A nanobody against a winged helix-turn-helix protein

The surface covered by this nanobody lay around a strand near the target's N terminus, taking in nearby helical turns, loops and other strands. The target was a winged helix-turn-helix domain-containing protein from Eubacteriales, possibly just one domain of it.

Target sequence: MFGPLILYPERRSAVLNNTPLSLTPTEFDFLTYLVEHQDRAVSRDELLKNLWQYNWQADTRAADDLVKRLRRKLRECKSSVRIETVWGFGFRLEKESVS

Starting nanobody sequence: QVQLVESGGGLVQPGGSLRLSCAASGSISSPYVMGWYRQAPGKQRELVAHIGIYGSTNYADSVKGRFTISRDNAKNTVYLQMNSLKPEDTAVYYCNEERVIVFGPDGSYEESPDSWGQGTQVTVSS

In silico complex, binder last:
Amino acid sequence: MFGPLILYPERRSAVLNNTPLSLTPTEFDFLTYLVEHQDRAVSRDELLKNLWQYNWQADTRAADDLVKRLRRKLRECKSSVRIETVWGFGFRLEKESVS
Amino acid sequence: QVQLVESGGGLVQPGGSLRLSCAASGSISSPYVMGWYRQAPGKQRELVAHIGIYGSTNYADSVKGRFTISRDNAKNTVYLQMNSLKPEDTAVYYCNEERVIVFGPDGSYEESPDSWGQGTQVTVSS
Repeated sequence: MFGPLILYPERRSAVLNNTPLSLTPTEFDFLTYLVEHQDRAVSRDELLKNLWQYNWQADTRAADDLVKRLRRKLRECKSSVRIETVWGFGFRLEKESVS
Repeated sequence: QVQLVESGGGLVQPGGSLRLSCAASGSISSPYVMGWYRQAPGKQRELVAHIGIYGSTNYADSVKGRFTISRDNAKNTVYLQMNSLKPEDTAVYYCNEERVIVFGPDGSYEESPDSWGQGTQVTVSS
């Protein structure tokens, strides 16, 4: 059985399945933002504004590259939590069904 | 609402011992991070000890070997055993629960707020 994803915002650290998840500060902030808004999809513009203050807006590849790295780290820890691309919009958290 | 209540402070002679307690109400389930901080008059609040979700501990260098943090999850209480007390340990001691976000495998979401107690005075004097 998989354990929860636990986030410690003050220390920018995360634990998944009782194992520390090695994240850069930006990866942590991105994951935390999605978790805090887990009830909806979050647009790329909203993420860029809140995480990079639009300083990198001209190149949306930064967000996509970060998601790619974060997805890999989640897979390596056998996460039940996945980041879903909402085509043409942005990203959201999706959980795997326990069936 | 989450509340933290410290107890166990007091006046003690150098070399003495005290045991501080911090009882939490309304905290999220088992996985939480609790810590003890202290603030002497005219100084900034500093970390003394904290205990992580799986029982790992961390101590300020000034208290290593003398203080021990522990937790009783059944009572939602964190303890600070203070031995070999020195006048330099004189301060108001505060309990803290860090903000924690828990996202479960079933998609459940739970969040504890960052919380502080009112403090308990520890005075070490001859």

All structures and effects on binding described here were computed, not measured. Residues are numbered sequentially along each chain, not by an antibody scheme.

In the starting model, the binder's CDR3 loop ran alongside the target's Leu5 to Tyr8 strand and made backbone hydrogen bonds with it, while CDR1 and CDR2 lay against the target's Ile6, Tyr8, Arg11, Val15 and Asn18. Each round made one or more swaps in the parent, meaning the best binder so far, and the variant was compared with that parent.

1. Due to Glu98Met, the predicted interaction was severely undermined. In the parent, this CDR3 glutamate rested against the target's Arg11 and formed a salt bridge with it. Methionine has a similar length but no charge, and the variant could not be placed reliably on the target. Because the swap came alone, it suggested that the charge pairing helped to locate the binder.

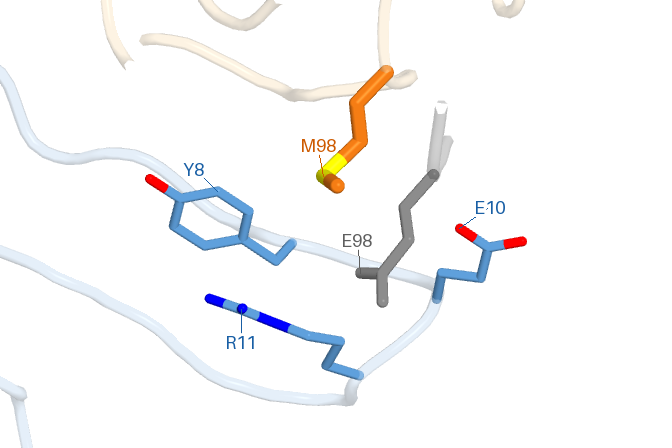
Glu98Met near the target's Tyr8, Glu10 and Arg11, with the old side chain gray, the new one orange and target residues blue. These views use one predicted model apiece and draw its polar contacts as dashes; only those that persist from model to model count as bonds in the text.

2. The Glu98Ser/Pro105Ala/Gly107Asn variant was predicted to bind far less tightly than the parent, and its position on the target was uncertain. Of these CDR3 residues, Pro105 had leaned on the target's Pro4, and Gly107 had only grazed the target's Gln38 and Lys95. Serine, like methionine, could not supply the salt bridge to Arg11. That may have been enough, although the other swaps were not tested separately.

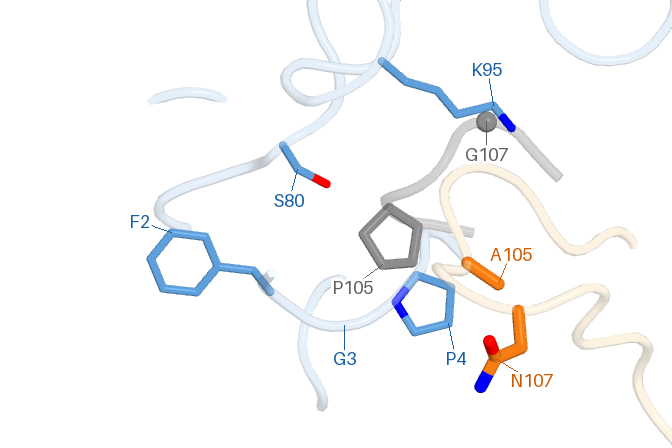
Pro105Ala and Gly107Asn with the target's Phe2, Gly3, Pro4, Ser80 and Lys95.

3. The Tyr54Phe/Ile101Arg/Gly107Ser variant's modelled grip was much looser than before, with no dependable binding geometry. The parent's CDR2 Tyr54 had touched the target's Val15 and hydrogen-bonded to its Asn18, and phenylalanine lacks tyrosine's hydroxyl. In CDR3, Ile101 had paired its backbone with the target's Leu7 while lying against Leu7, Pro9 and Glu36. Arginine may have suited that partly nonpolar site poorly, but no swap could be blamed individually.

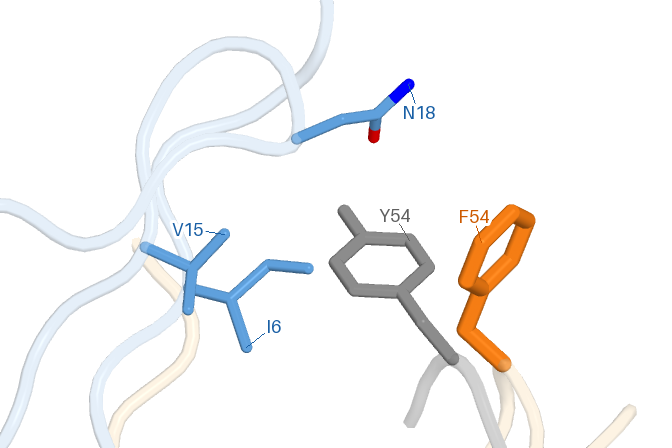
Tyr54Phe, overlaid on the parent's pose, with the target's Ile6, Val15 and Asn18.

4. With Gly107Arg in place, the binder roughly matched the parent in predicted affinity. The arginine hydrogen-bonded to the target's Gln38 and to the backbone of Gln38 and Leu93, and lay along Lys95. However, it also approached the target's like-charged Arg92, while the binder's Ile101 and Tyr109 lost touch with the target's Pro9 and Gln38, respectively. Gains and losses perhaps cancelled, and the starting design remained the parent.

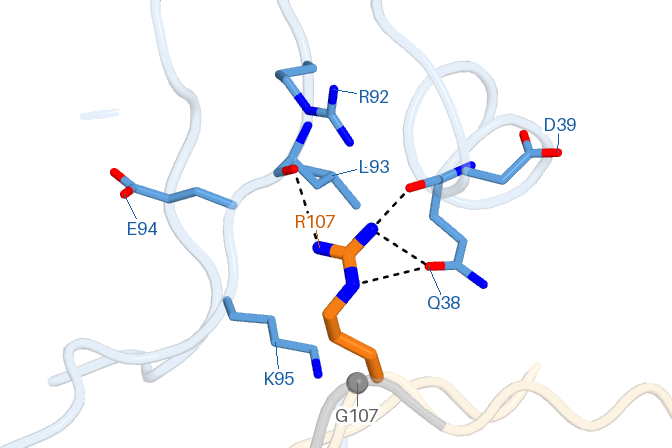
Gly107Arg among the target's Gln38, Asp39, Arg92, Leu93, Glu94 and Lys95.

5. Introducing Ile53Tyr/Arg99Leu/Val100Leu sharply decreased the computed affinity and left the binder's placement unresolved. Ile53 in CDR2 and Val100 in CDR3 had both rested on the target's Tyr8, and both were made larger. Arg99, in CDR3, had touched the target's Pro9 and formed a salt bridge with its Glu36, which leucine cannot do. Crowding, loss of the charge pair or both could have been responsible.

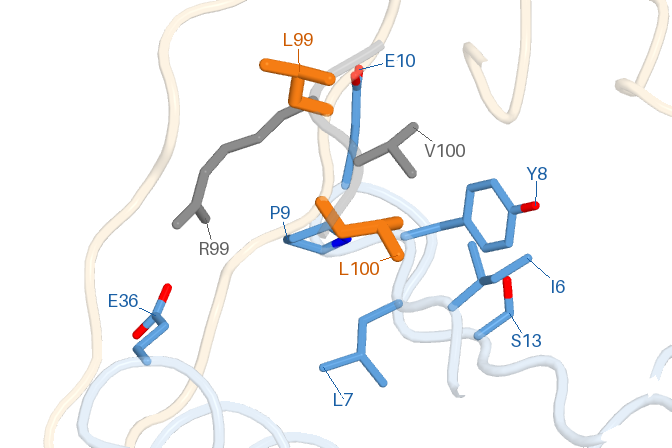
Arg99Leu and Val100Leu, overlaid on the parent's pose, near the target's Ile6 to Glu10 and Glu36.

6. For the Ser30Val/Tyr109Leu/Asp114Thr variant, the predicted affinity improved. Val30 gave CDR1 a nonpolar contact with the target's Ile6, where serine had no consistent partner. In CDR3, Asp114 had sat near the target's Glu10, and threonine replaced that likely repulsion with a hydrogen bond. Leu109 only brushed the target's Val35 and Gln38, which tyrosine had contacted more fully. The binder's Tyr54 and Val102 also stopped resting against the target's Asn18 and Ile6, respectively. The gain belonged to the set, and this variant became the parent.

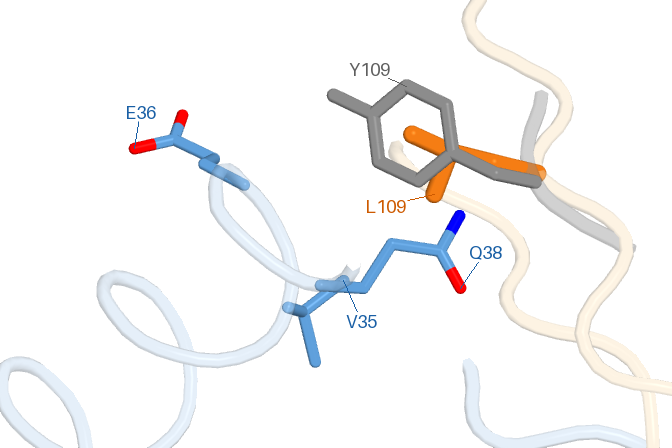
Tyr109Leu beside the target's Val35, Glu36 and Gln38.

7. Due to Arg99Trp/Gly107Tyr/Leu109Phe, the modelled interaction was greatly weakened, and no trustworthy pose emerged. All three swaps put aromatic rings into CDR3. Tryptophan could not keep the salt bridge with the target's Glu36, and tyrosine replaced a glycine whose backbone now hydrogen-bonded to the target's Gln38. A ring at binder position 109 had been accommodated at the start, so it seemed the least likely cause.

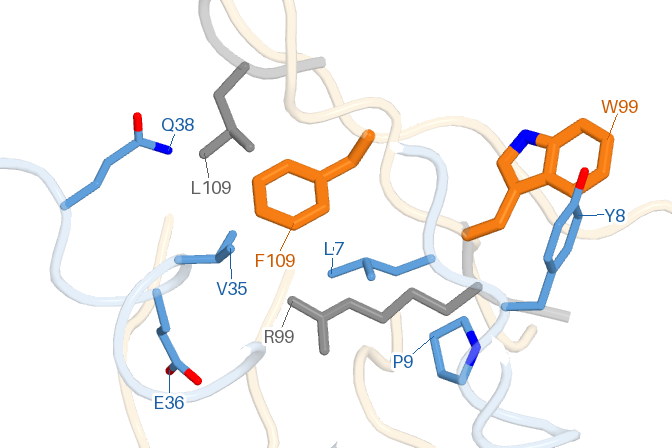
Arg99Trp and Leu109Phe with the target's Leu7, Tyr8, Pro9, Val35, Glu36 and Gln38.

8. The Val33Ile/Arg99Gln/Leu109Asp variant was expected to bind much more weakly than the parent, and its orientation was unreliable. Isoleucine enlarged a CDR1 residue that had touched the target's Tyr8 and Arg11, and aspartate put a charge where leucine had skimmed the target's Val35. Glutamine stayed polar but gave up the positive charge facing the target's Glu36. Every replacement of the binder's Arg99 had thus accompanied a large predicted loss, though always alongside other swaps.

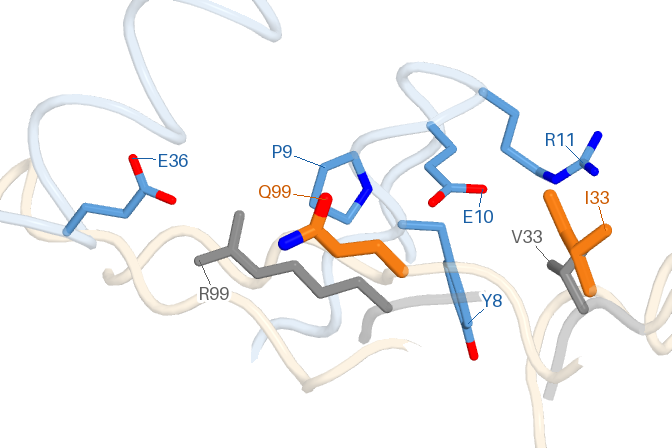
Val33Ile and Arg99Gln, overlaid on the parent's pose, near the target's Tyr8 to Arg11 and Glu36.

9. The Ile53Leu/Pro105Ile/Gly107Ile variant's predicted hold on the target was far looser than before. Ile53 had rested on the target's Tyr8, Pro105 on its Pro4, and Gly107 had hydrogen-bonded to its Gln38. Proline and glycine often shape turns, so replacing both with β-branched residues may have disturbed CDR3. Without a credible model of the complex, this remained a guess.

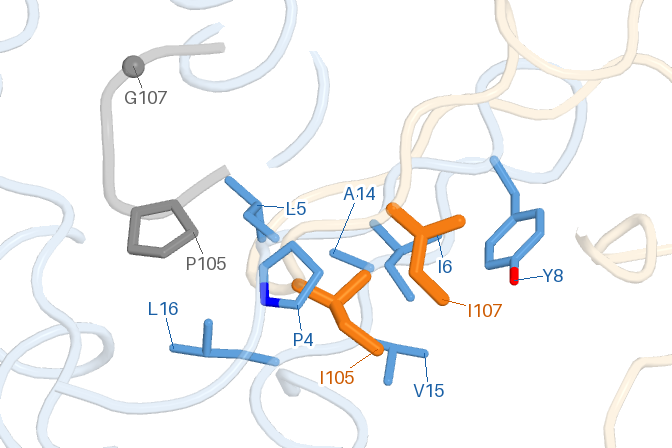
Pro105Ile and Gly107Ile, overlaid on the parent's pose, with target residues including Pro4, Ile6, Tyr8 and Val15.

10. With Gly104Tyr in place, the binder was predicted to outperform the parent. This CDR3 glycine had hardly reached the target's Pro4, whereas tyrosine settled against it. Aromatic rings sit well on proline, which plausibly explained the gain from this single swap. The binder's Pro105 shifted from the target's Pro4 to Gly3, and its Val102 regained the target's Ile6. The swap was carried forward.

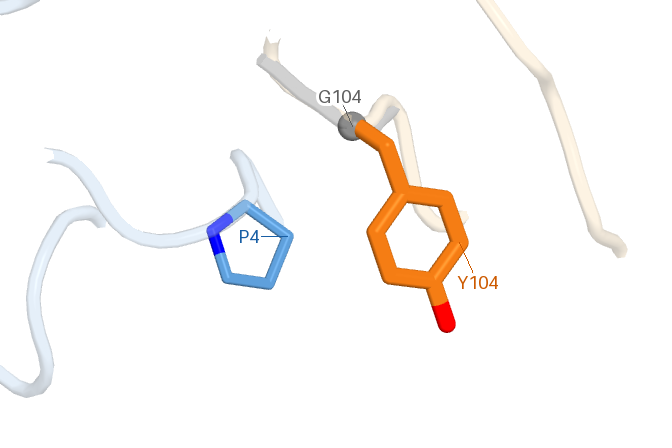
Gly104Tyr beside the target's Pro4.

11. Introducing Val33Pro decreased the computed affinity. In this parent, the CDR1 valine lay against the target's Arg11, while proline touched Tyr8 instead. The binder's Tyr54 recovered its contact with the target's Asn18, and its Glu111 no longer sat near the like-charged target Glu36. Those changes looked favorable, so the contacts did not readily explain the decline. The parent was kept.

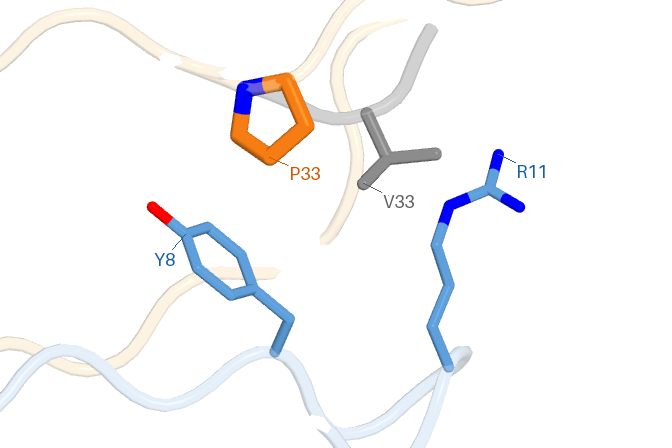
Val33Pro with the target's Tyr8 and Arg11.

12. For the Tyr32Arg/Val33Pro/Gly107Leu variant, the predicted affinity rose. In CDR1, Arg32 just reached the target's Tyr8, where tyrosine had made no lasting contact, and Pro33 again traded the target's Arg11 for Tyr8. Leu107 exchanged glycine's hydrogen bond to the target's Gln38 for side-chain contact with Val81, Glu94 and Lys95. The binder's Phe103 gained packing against the target's Leu5, while its Val102 left the target's Ile6. Since Val33Pro alone had been unfavorable, its companions probably compensated or changed its setting. All three swaps entered the new parent.

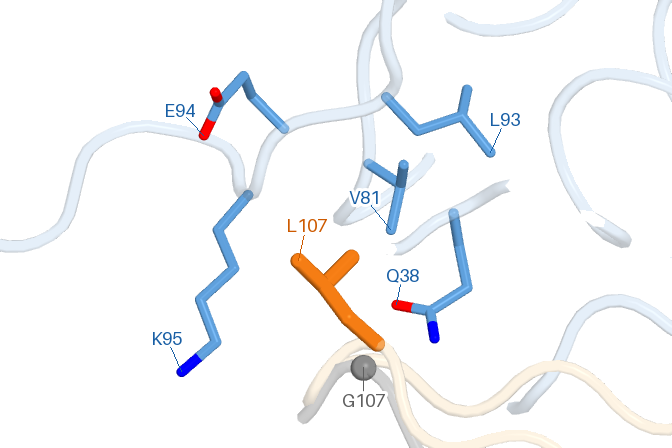
Gly107Leu among the target's Gln38, Val81, Leu93, Glu94 and Lys95.

13. After Phe103Leu, the predicted interaction was essentially undisturbed. This CDR3 phenylalanine had sat among the target's Leu5, Val35, Gln38, Val81 and Leu93. Leucine lost Gln38 and Leu93 but kept the others, along with the backbone hydrogen bond to Leu5. Elsewhere, the binder's Glu98 settled against the target's Arg11, Val102 regained the target's Ile6, and Leu107 made a backbone hydrogen bond to the target's Gln38. These may have offset the smaller side chain, and the parent stayed.

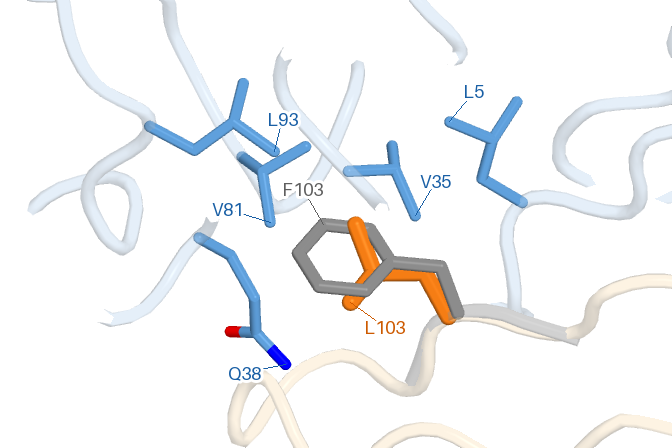
Phe103Leu among the target's Leu5, Val35, Gln38, Val81 and Leu93.

14. The Pro33Trp/Val100Leu/Tyr104Met variant was predicted to bind far less tightly than the parent. Trp33 touched the target's Tyr8 and Arg11, Leu100 still met Tyr8, and Met104 still met the target's Pro4. With these partners all retained, the contacts did not account for the loss. Extra bulk around Tyr8, or removal of the ring facing Pro4, may have mattered.

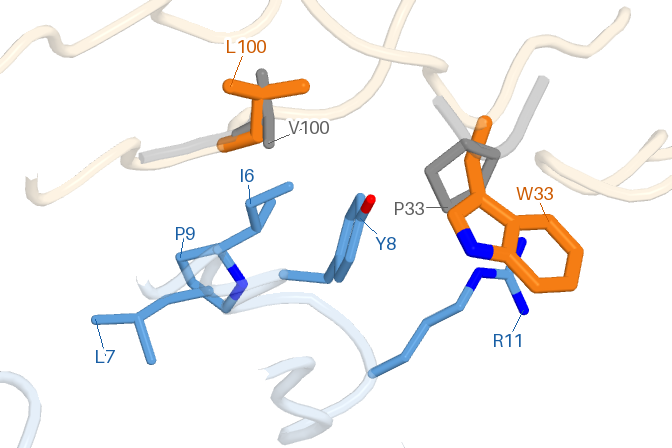
Pro33Trp and Val100Leu near the target's Ile6, Leu7, Tyr8, Pro9 and Arg11.

15. The Phe103Val variant's modelled grip was about as tight as before. Valine reached only the target's Leu5 and Val35 but preserved the backbone bond to Leu5. The binder's Leu107 picked up the target's Leu93 and a backbone hydrogen bond to Gln38. Its Arg99 gained a backbone bond to the target's Glu10, while Pro105 lost the target's Gly3. As with leucine, neighbors apparently made up for the missing ring. The parent was unchanged.

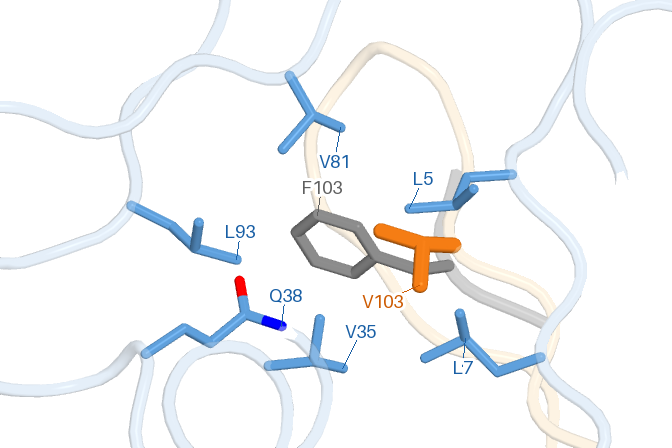
Phe103Val with the target's Leu5, Leu7, Val35, Gln38, Val81 and Leu93.

16. With Ile53Leu/Ile101Val/Leu107Ile in place, the binder fell far short of the parent in predicted affinity. Leu53 still touched the target's Tyr8. The shorter Val101 kept its backbone bond and contact with the target's Leu7 but no longer reached Pro9 or Glu36, and Ile107 traded the target's Val81 and Glu94 for Gln38, keeping Lys95. The binder's Val102 regained the target's Ile6, while Pro105 lost the target's Gly3. These conservative swaps together probably spoiled the fit.

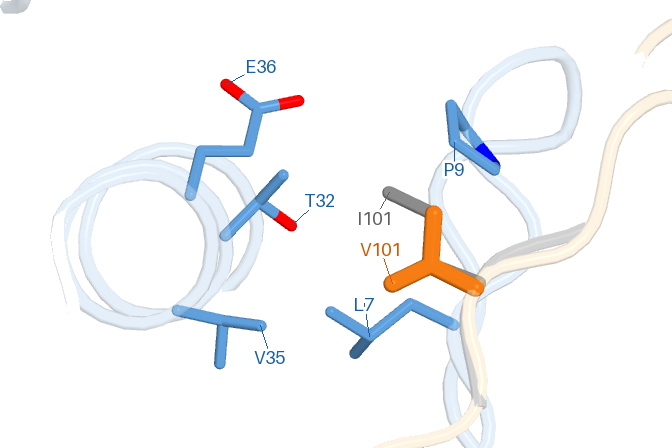
Ile101Val with the target's Leu7, Pro9, Thr32, Val35 and Glu36.

The best design overall came from round 12 and carried Ser30Val/Tyr32Arg/Val33Pro/Gly104Tyr/Gly107Leu/Tyr109Leu/Asp114Thr. It was predicted to bind far better than the starting nanobody, with a confidently modelled interface.

Final nanobody sequence: QVQLVESGGGLVQPGGSLRLSCAASGSISVPRPMGWYRQAPGKQRELVAHIGIYGSTNYADSVKGRFTISRDNAKNTVYLQMNSLKPEDTAVYYCNEERVIVFYPDLSLEESPTSWGQGTQVTVSS

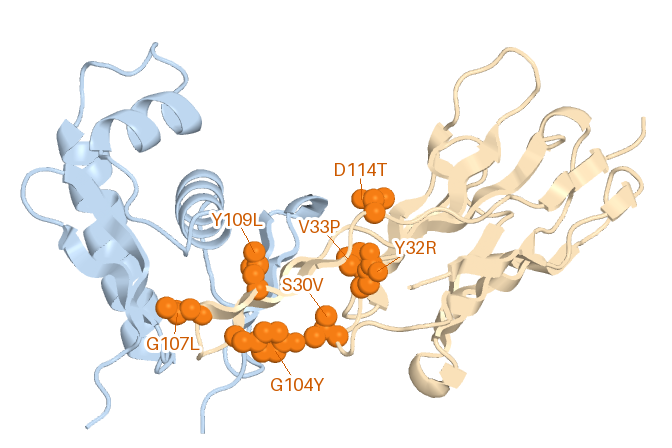
The final complex, with the target pale blue, the binder pale orange and side chains that differ from the start as orange spheres.

The predictions favored a CDR3 that paired its backbone with the target's Leu5 and Leu7 through binder positions 103 and 101. Isoleucine at 101 also reached the target's Pro9 and Glu36, while position 103 accepted phenylalanine, leucine or valine. The best designs kept the binder's Glu98 opposite the target's Arg11 and its Arg99 opposite the target's Glu36, although only Glu98 was tested alone.

Around that core, the models favored tyrosine at binder position 104 against the target's Pro4. With less certainty, because they arrived in sets, they favored the binder's Val30 by the target's Ile6, Leu107 by the target's Val81 and Lys95, and neutral Thr114 by the target's Glu10. They argued against uncharged residues at binder position 98 and against Val33Pro alone. On evidence from combined swaps, they also discouraged replacing the binder's Arg99 or Ile101, or altering its Ile53 and Val100 against the target's Tyr8.